Binder Design Against a Luciferase-Like Monooxygenase: Mutations at the Interface

Target, a luciferase-like monooxygenase from Pseudomonadota (possibly one domain of it): MKLAMMFVTGYGNESYAWRLADSNERAYTDINNYIKLAQIAEQGKIHTLFIADTPAMVGAGVSGDFARKSPMFVLEPMTIFSAIATHTQKIGLVATYSTTYNLPYNLARQLKTLDIISGGRIGWNAVTTGTREVAYNFGNKPLPDTTTRYEMAHEMVEAVQTLWGTFGENAYITDKVSGQFADMSQIKPANYQGKHYQVKGALPIPATPQGQPPVF
Starting design, a 93-residue minibinder: HRYRIPMLRIGIPISEDDLERAIEELEDAIESDDDDGDDDDFDADDDGDFSALSDEEREELAKQLLRFLKVLLENIKRGRVKGGPITLMVLID

The two are predicted to dock like this:
Amino acid sequence: MKLAMMFVTGYGNESYAWRLADSNERAYTDINNYIKLAQIAEQGKIHTLFIADTPAMVGAGVSGDFARKSPMFVLEPMTIFSAIATHTQKIGLVATYSTTYNLPYNLARQLKTLDIISGGRIGWNAVTTGTREVAYNFGNKPLPDTTTRYEMAHEMVEAVQTLWGTFGENAYITDKVSGQFADMSQIKPANYQGKHYQVKGALPIPATPQGQPPVF
Amino acid sequence: HRYRIPMLRIGIPISEDDLERAIEELEDAIESDDDDGDDDDFDADDDGDFSALSDEEREELAKQLLRFLKVLLENIKRGRVKGGPITLMVLID
Repeated sequence: MKLAMMFVTGYGNESYAWRLADSNERAYTDINNYIKLAQIAEQGKIHTLFIADTPAMVGAGVSGDFARKSPMFVLEPMTIFSAIATHTQKIGLVATYSTTYNLPYNLARQLKTLDIISGGRIGWNAVTTGTREVAYNFGNKPLPDTTTRYEMAHEMVEAVQTLWGTFGENAYITDKVSGQFADMSQIKPANYQGKHYQVKGALPIPATPQGQPPVF
Repeated sequence: HRYRIPMLRIGIPISEDDLERAIEELEDAIESDDDDGDDDDFDADDDGDFSALSDEEREELAKQLLRFLKVLLENIKRGRVKGGPITLMVLID
């Protein structure tokens, strides 16, 4: 059993908390507030920080609620975690990122880069997009049916994990005397062929201490 | 193998006074070793079922929560962060 702390705009789960007399009324966009909370969570032996993601102006109508209430999930999780990772040492960082409107090469690259930055502490919460407002922000495409979304999610996870495996764990050499930067015999193309996704090339990012980021 | 983390959410509305009371009540519950059977005192916004936890899991949760709440209170008292609700999630393998 482990505890995680879910970041919600720096105000917690209360829509009007930003108005409390002792609150940081700018916590929603104050990176130092996020960093301090992350450090406190680490000091308190919280196992993992968790950020959900909803890349849309959410709420029925969106008109009145954002005007007076703090948003719940609005800053992009991987970008926020890039700042937090450099100010924490051991706490896990689990970013939510949808499988529905993304491409496997870019997602694998972003998550693995963040894993480099964090020294091997990144996890990926792989979700399908179930929100209509989000669907219309990514090419005005209708939301695929539930069966298709889960097929795409399965393939996305397989493709991303295949890409993370393309750079062998001993391929990163950097020997100044021999002049060998990488062992190319340990770097293989992905050659992933799915129904929804096809990816040929290798990912040019070395393994991290944790190997591959865990997928939740 | 892909792990799926079951989530049990704990909402913690935080004033300094409420946090002090929550810490005291949690300390008392741990020390008394009582059999109250239902403990919602610290879980104001729970979207899971705490009755699904074993007695050992509930005790482990209480100890971890107490450790974190004490650290949080000290940082609030020192002015490092301002109060406000925090959402915790219980992760079970």

The site centres on the target's first strand, Lys2 to Met6, with Met1 before it. Around it lie the loop from Gly10 to Glu14, the helix carrying Lys36, Leu37 and Ile40, the turn at Lys45 and Ile46, and Phe216 near the chain end. The binder's strand 2 pairs with the target strand, its helix 2 covers Met1, Leu3 and the Ile40 to Gly44 stretch, and its N-terminal loop lies near Phe216. All structures and effects here are computed by a prediction model, not measured, and real binding may differ. The starting design is the first parent.

1. Q: The first mutant, P85A + L88M + M89F, changes three residues on the binder's strand 2. What happens to predicted affinity?
A: It stays about level, so the parent is kept. Pro85 rests on target Tyr11, Glu14 and Ala17. Ala85 loses that packing but keeps its backbone hydrogen bond with Gly12 and adds one with Tyr11. Met88 touches Leu3, Ala4 and Ile46 as well as Met5, while Phe89 keeps Met6 and Phe50 and adds Ala4. Perhaps the added hydrophobic contact offsets what the smaller Ala85 gives up.

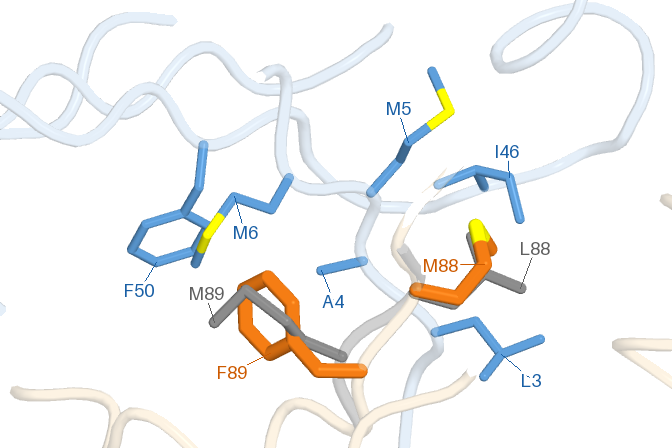
Close-up of M89F + L88M, old side chains gray, new ones orange, and target residues including Leu3, Met5, Met6 and Phe50 blue. In every panel, a dashed line is a polar contact in that particular model; only those that persist from model to model count as bonds in the text.

2. Q: E57W sits on helix 2, and V81Q + K82Y sit in the loop before strand 2. How does this mutant fare?
A: The three mutations are predicted to be tolerated together, with no real change, and the parent stays. Trp57 still lies against Met1, as Glu57 does. Gln81 trades Lys36 and Ile40 for a faint touch on Asn33. Tyr82 leaves Asp22, Ser23 and Asn24, losing the lysine side chain's hydrogen bond to the backbone of Ser23, and moves onto Leu37. Aromatic contact with Leu37 may make up for the lost polar contacts.

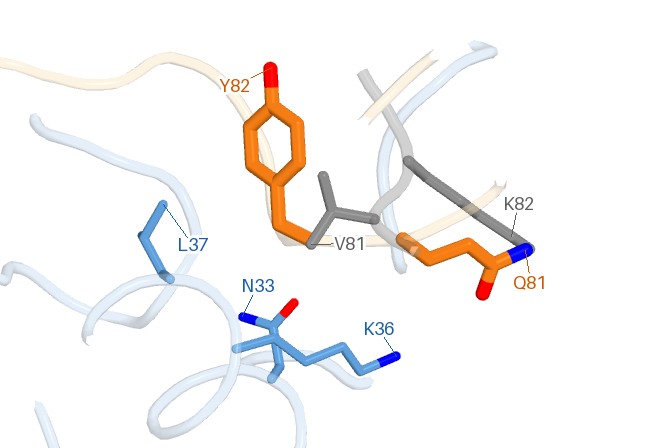
Close-up of K82Y + V81Q, with the old binder laid onto the new pose and target Asn33, Lys36 and Leu37 drawn.

3. Q: Next comes E57H + R80Y + D93E, on helix 2, in the loop before strand 2 and at the C-terminus. Does the mutant gain?
A: No clear change is predicted, and the parent is unchanged. His57 keeps the contact with Met1, though Glu60 loses its own. Arg80 only grazes Lys36, whereas Tyr80 packs against Lys36 and Ile40, makes a hydrogen bond to Gln39 and another from its backbone to Lys36. Residue 93 has no steady contact either way. The contacts do not explain why Tyr80's additions bring no benefit.

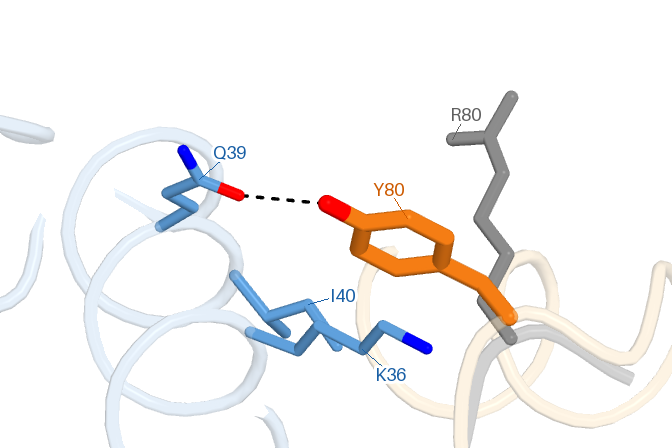
Close-up of R80Y, with target Lys36, Gln39 and Ile40 drawn.

4. Q: E57Y + V71S alter helix 2, and V90M alters strand 2. What is the effect?
A: The combination is predicted to be severely damaging, so the parent stands. In the parent, Glu57 and Val90 rest on Met1, and Val71 on Gln43 and Gly44. For the mutant the model settles on no trustworthy placement, so its contacts cannot be read. V71S swaps a hydrophobic side chain for a small polar one, which may contribute, but nothing here separates the three.

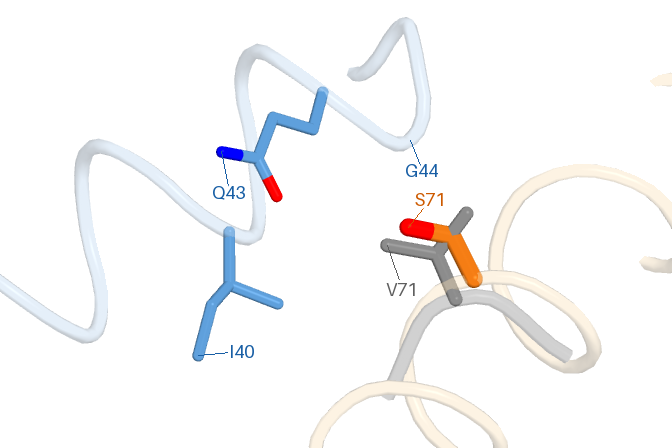
Close-up of V71S, with target Ile40, Gln43 and Gly44 drawn.

5. Q: D17E + D49S + D55K replaces three aspartates, on helix 1, in a loop and at the start of helix 2. Does it matter?
A: Predicted affinity barely moves, and the parent is retained. None of the three positions has a steady target contact before or after, even where Lys55 reverses the charge. Residues this far from the target probably have little direct influence on the interface.

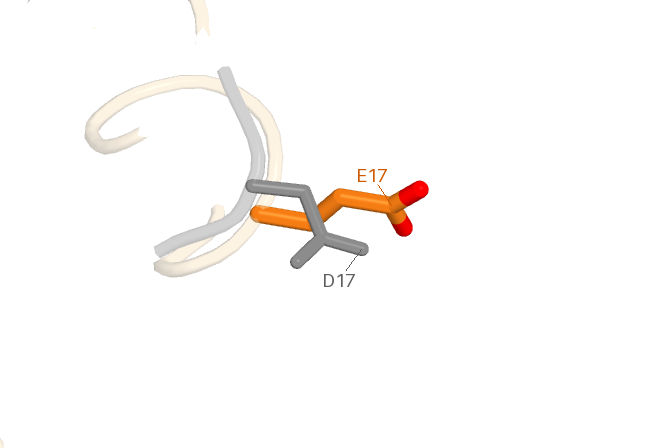
Close-up of D17E, where no target residue is close enough to be drawn.

6. Q: I5E lies in the N-terminal loop, and G84M + P85V open strand 2. What does this mutant do?
A: Predicted affinity increases plainly, and the mutant becomes the new parent. Ile5 touches Phe216, while Glu5 has no steady contact. Gly84 has none, but Met84 reaches Tyr11 and Leu37. Val85 keeps Glu14 and Ala17, with its backbone hydrogen bond now to Tyr11 instead of Gly12. A hydrophobic side chain where glycine had none probably helps, though the three mutations are never separated.

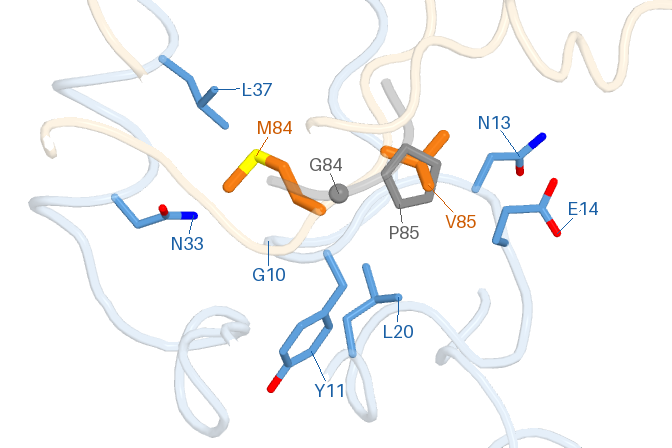
Close-up of P85V + G84M, with target residues including Tyr11, Glu14 and Leu37 drawn.

7. Q: On the new parent, L65M + V71S change helix 2, and M84Y changes strand 2. Which way does affinity go?
A: It decreases sharply in the prediction, and the parent holds. Met65 settles on Leu3, which Leu65 only grazes. Ser71 merely brushes Ile40, Gln43 and Gly44, and Tyr84 exchanges Tyr11 and Leu37 for Gly10. Val85 also loses its backbone bond with Tyr11. Serine's small polar side chain offers less hydrophobic surface than valine's, a possible part of the loss.

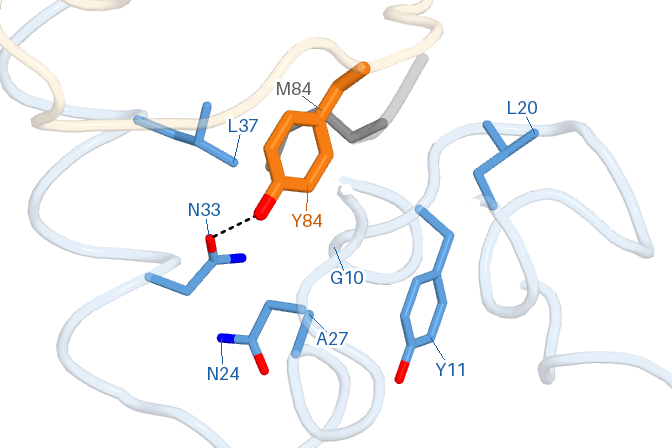
Close-up of M84Y, with target residues including Gly10, Tyr11 and Leu37 drawn.

8. Q: V85L + V90I + L91I exchanges hydrophobic residues for others along strand 2. Is the mutant equivalent to its parent?
A: No, it is predicted to be damaging, and the parent is kept. Leu85 loses the backbone bond with Tyr11 and the contact with Ala17, holding Glu14 and adding Gly12. Ile90 still covers Met1. Ile91 keeps its backbone bond with Lys2 and its contact with Ala4, but no longer packs against Lys2. As polarity hardly changes, side-chain size and shape are the likelier cause.

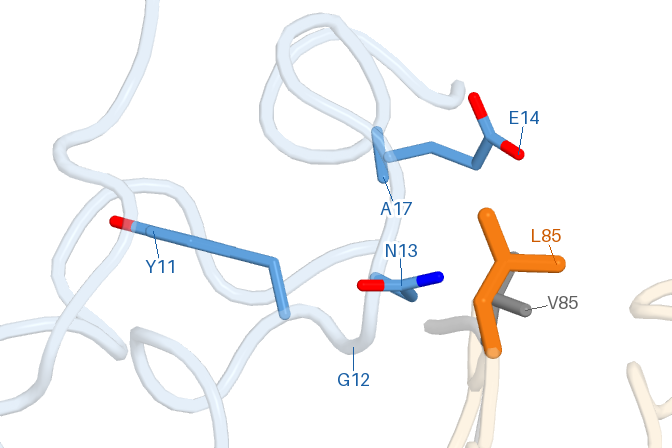
Close-up of V85L, with target residues including Tyr11, Gly12, Glu14 and Ala17 drawn.

9. Q: F68Y + L72Y + N75Q all fall on helix 2. Do larger side chains help there?
A: Predicted affinity decreases, and the parent remains. Tyr68 holds Met5 and Ile46 and adds Ile40, Ala41 and Gly44, and Tyr72 sits more firmly on Ile40. Gln75 keeps Ile40 but loses Asn75's hydrogen bond to Gln43. Meanwhile Met84 and Val85 on strand 2 lose their links to Tyr11. The extra bulk on the helix may cost contacts on the strand.

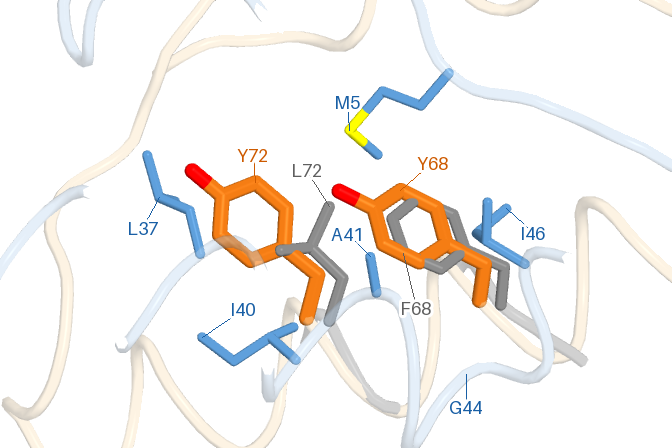
Close-up of F68Y + L72Y, with target residues including Met5, Ile40, Ala41 and Ile46 drawn.

10. Q: E60L + R67E sit on helix 2, and M84F on strand 2. What is the verdict?
A: This mutant too is predicted to be worse, leaving the parent in place. Leu60 grazes Met1 just as Glu60 does. Glu67 stays against Lys45 and forms a salt bridge with it, as opposite charges can. Phe84 still meets Tyr11 and Leu37, yet Val85 loses its backbone bond with Tyr11. The contacts do not show which mutation is responsible.

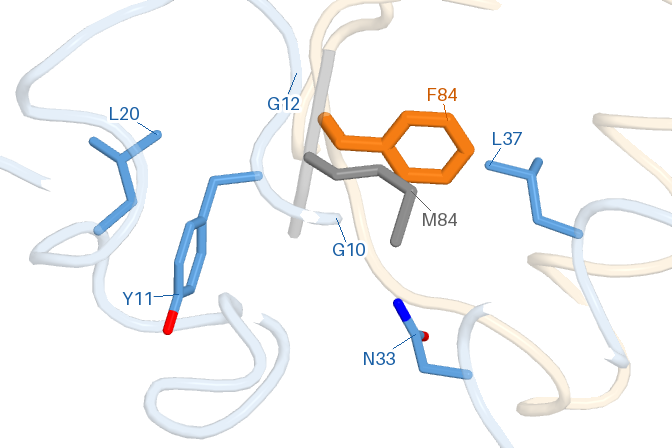
Close-up of M84F, with target residues including Tyr11 and Leu37 drawn.

11. Q: Y3E changes the N-terminal loop, and V71A + N75E change helix 2. How is this mutant received?
A: It is predicted to be strongly damaging, and the parent is untouched. Tyr3 lies against Phe216, but Glu3 has no steady contact. Ala71 keeps Gln43 and drops Gly44. Glu75 still covers Ile40 without the hydrogen bond to Gln43. A charged side chain is a poor substitute for an aromatic one beside Phe216, which may explain part of the fall.

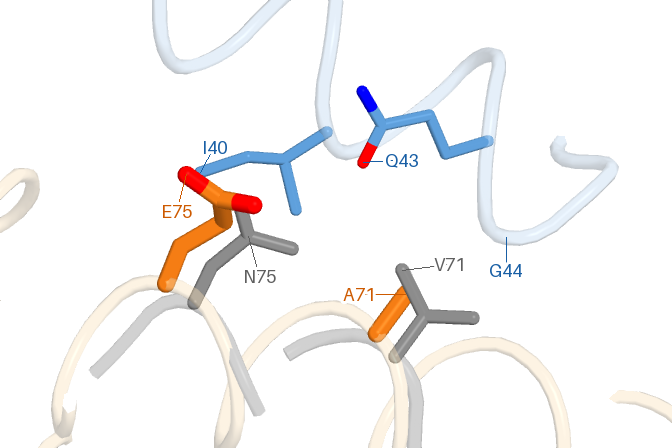
Close-up of V71A + N75E, with target Ile40, Gln43 and Gly44 drawn.

12. Q: D45N lies in a loop, L72G on helix 2 and L88A on strand 2. Can the interface absorb them?
A: Apparently not: predicted affinity drops heavily, and the parent stays. Residue 45 touches nothing steadily in either form, and residue 72 only skims Ile40 in both. Leu88 rests on Met5, whereas Ala88 just grazes Ala4. The whole pose shifts, and Met84 and Val85 lose Tyr11. Alanine is probably too small to fill leucine's place, though L72G may also contribute.

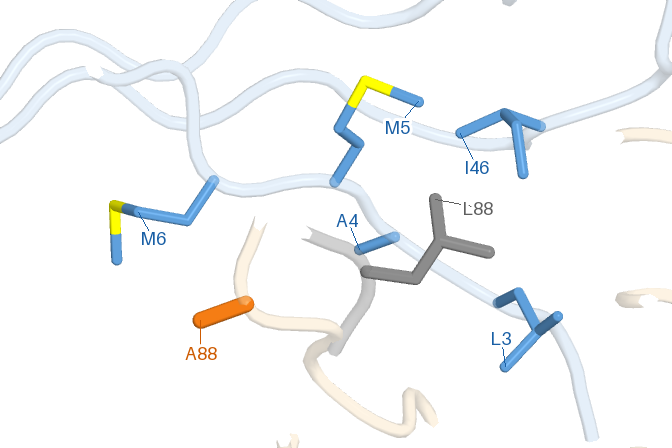
Close-up of L88A, with target residues including Leu3, Ala4 and Met5 drawn.

13. Q: Q64M + N75L on helix 2 and V85A on strand 2 make the next mutant. What follows?
A: A large decrease in predicted affinity follows, and the parent survives. Met64 covers Met1 and Leu3 but lacks the glutamine side chain's hydrogen bond to the backbone of Met1. Leu75 keeps Ile40 and loses the bond to Gln43. Ala85 only skims Tyr11, Gly12 and Asn13. Hydrophobic side chains cannot replace the lost side-chain hydrogen bonds, a plausible share of the cost.

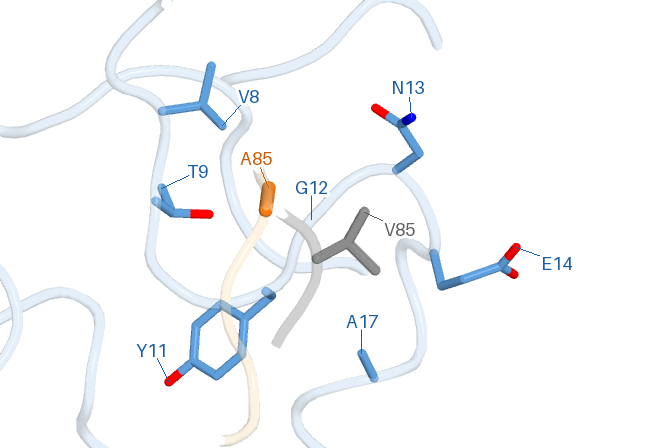
Close-up of V85A, with target residues including Tyr11, Gly12, Glu14 and Ala17 drawn.

14. Q: L65F + N75F put aromatics on helix 2, and L91I reshapes strand 2. Is that advantageous?
A: Far from it; the mutant is predicted to be much worse, and the parent is kept. Phe65 grazes Leu3 as Leu65 does. Phe75 packs against Ile40 and Gln43 but cannot keep the side-chain hydrogen bond. Ile91 retains Ala4 and its backbone bond with Lys2, losing the packing on Lys2. Met84 and Val85 again lose Tyr11, possibly because of the added bulk on the helix.

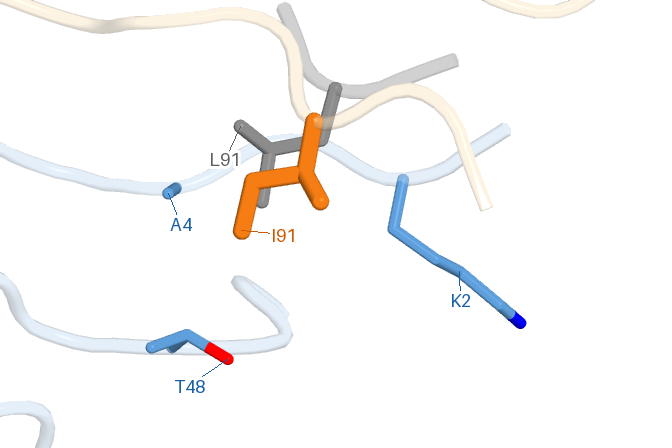
Close-up of L91I, with target Lys2, Ala4 and Thr48 drawn.

15. Q: Y3F + L53M alter two loops, and R67E alters helix 2. What does the model predict?
A: The mutant is predicted to be advantageous, a plain gain, and becomes the parent. Tyr3 touches only Phe216, while Phe3 also reaches Ala4, Thr48, Phe50 and Val94. Met53 stays on Met1, and Glu67 on Lys45. Gln64 adds a side-chain hydrogen bond to the backbone of Leu3. Without tyrosine's hydroxyl, phenylalanine probably suits these mostly hydrophobic neighbours better, though its share is not isolated.

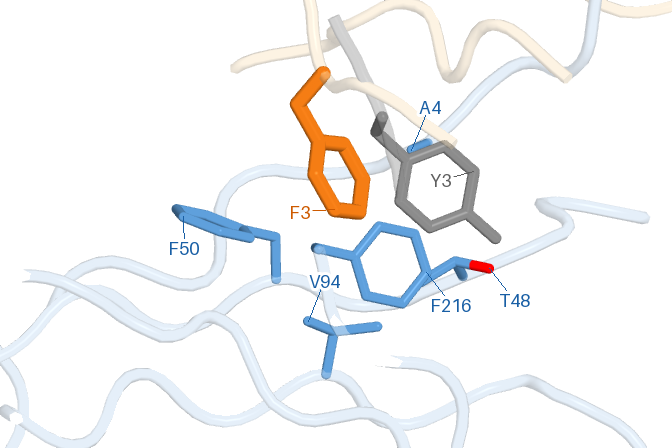
Close-up of Y3F, with the old binder laid onto the new pose and target Ala4, Thr48, Phe50, Val94 and Phe216 drawn.

The last mutant is the best overall, predicted to be far better than the starting design, from which it differs by Y3F + I5E + L53M + R67E + G84M + P85V.
Final design: HRFREPMLRIGIPISEDDLERAIEELEDAIESDDDDGDDDDFDADDDGDFSAMSDEEREELAKQLLEFLKVLLENIKRGRVKGMVITLMVLID

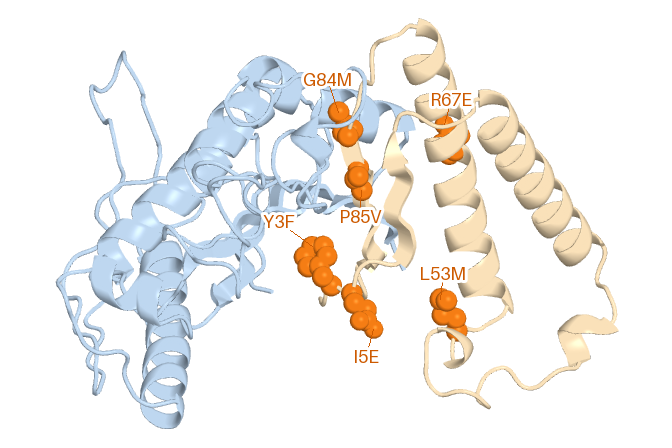
The whole final complex, target pale blue and binder pale orange, with side chains that differ from the start as orange spheres.

What does this target want from a binder? The predictions favor a strand that pairs with Lys2, Ala4 and Met6, flanked by hydrophobic side chains of the right size. At position 88, leucine serves and methionine is tolerated, while alanine appears in a much worse mutant. At 84, methionine is favored over tyrosine or phenylalanine, and at 85, valine over leucine or alanine, although alanine is tolerated in the starting design. Leucine at 91 looks safer than isoleucine, which appears only in losing mutants.

On helix 2, valine at 71 is worth keeping beside Gln43 and Gly44, since serine and alanine occur only in much worse mutants. Asn75 also looks worth keeping: every replacement tried coincides with a loss. Its hydrogen bond to Gln43 is not the whole story, however, because the final design lacks it. Gln64, able to bond to the backbone of Met1 and Leu3, is another sensible residue to retain. At 67, glutamate suits Lys45 by charge, but it appears in both a better and a worse mutant. Near Phe216, position 3 favors phenylalanine, and glutamate is best avoided there.

Nearly all these mutations were tested in company, so each preference is a lead to check, not a settled rule. The safest general advice the predictions favor is to protect the strand pairing and the contacts with Tyr11, to be wary of extra bulk on helix 2, and to expect little from changes far from the target.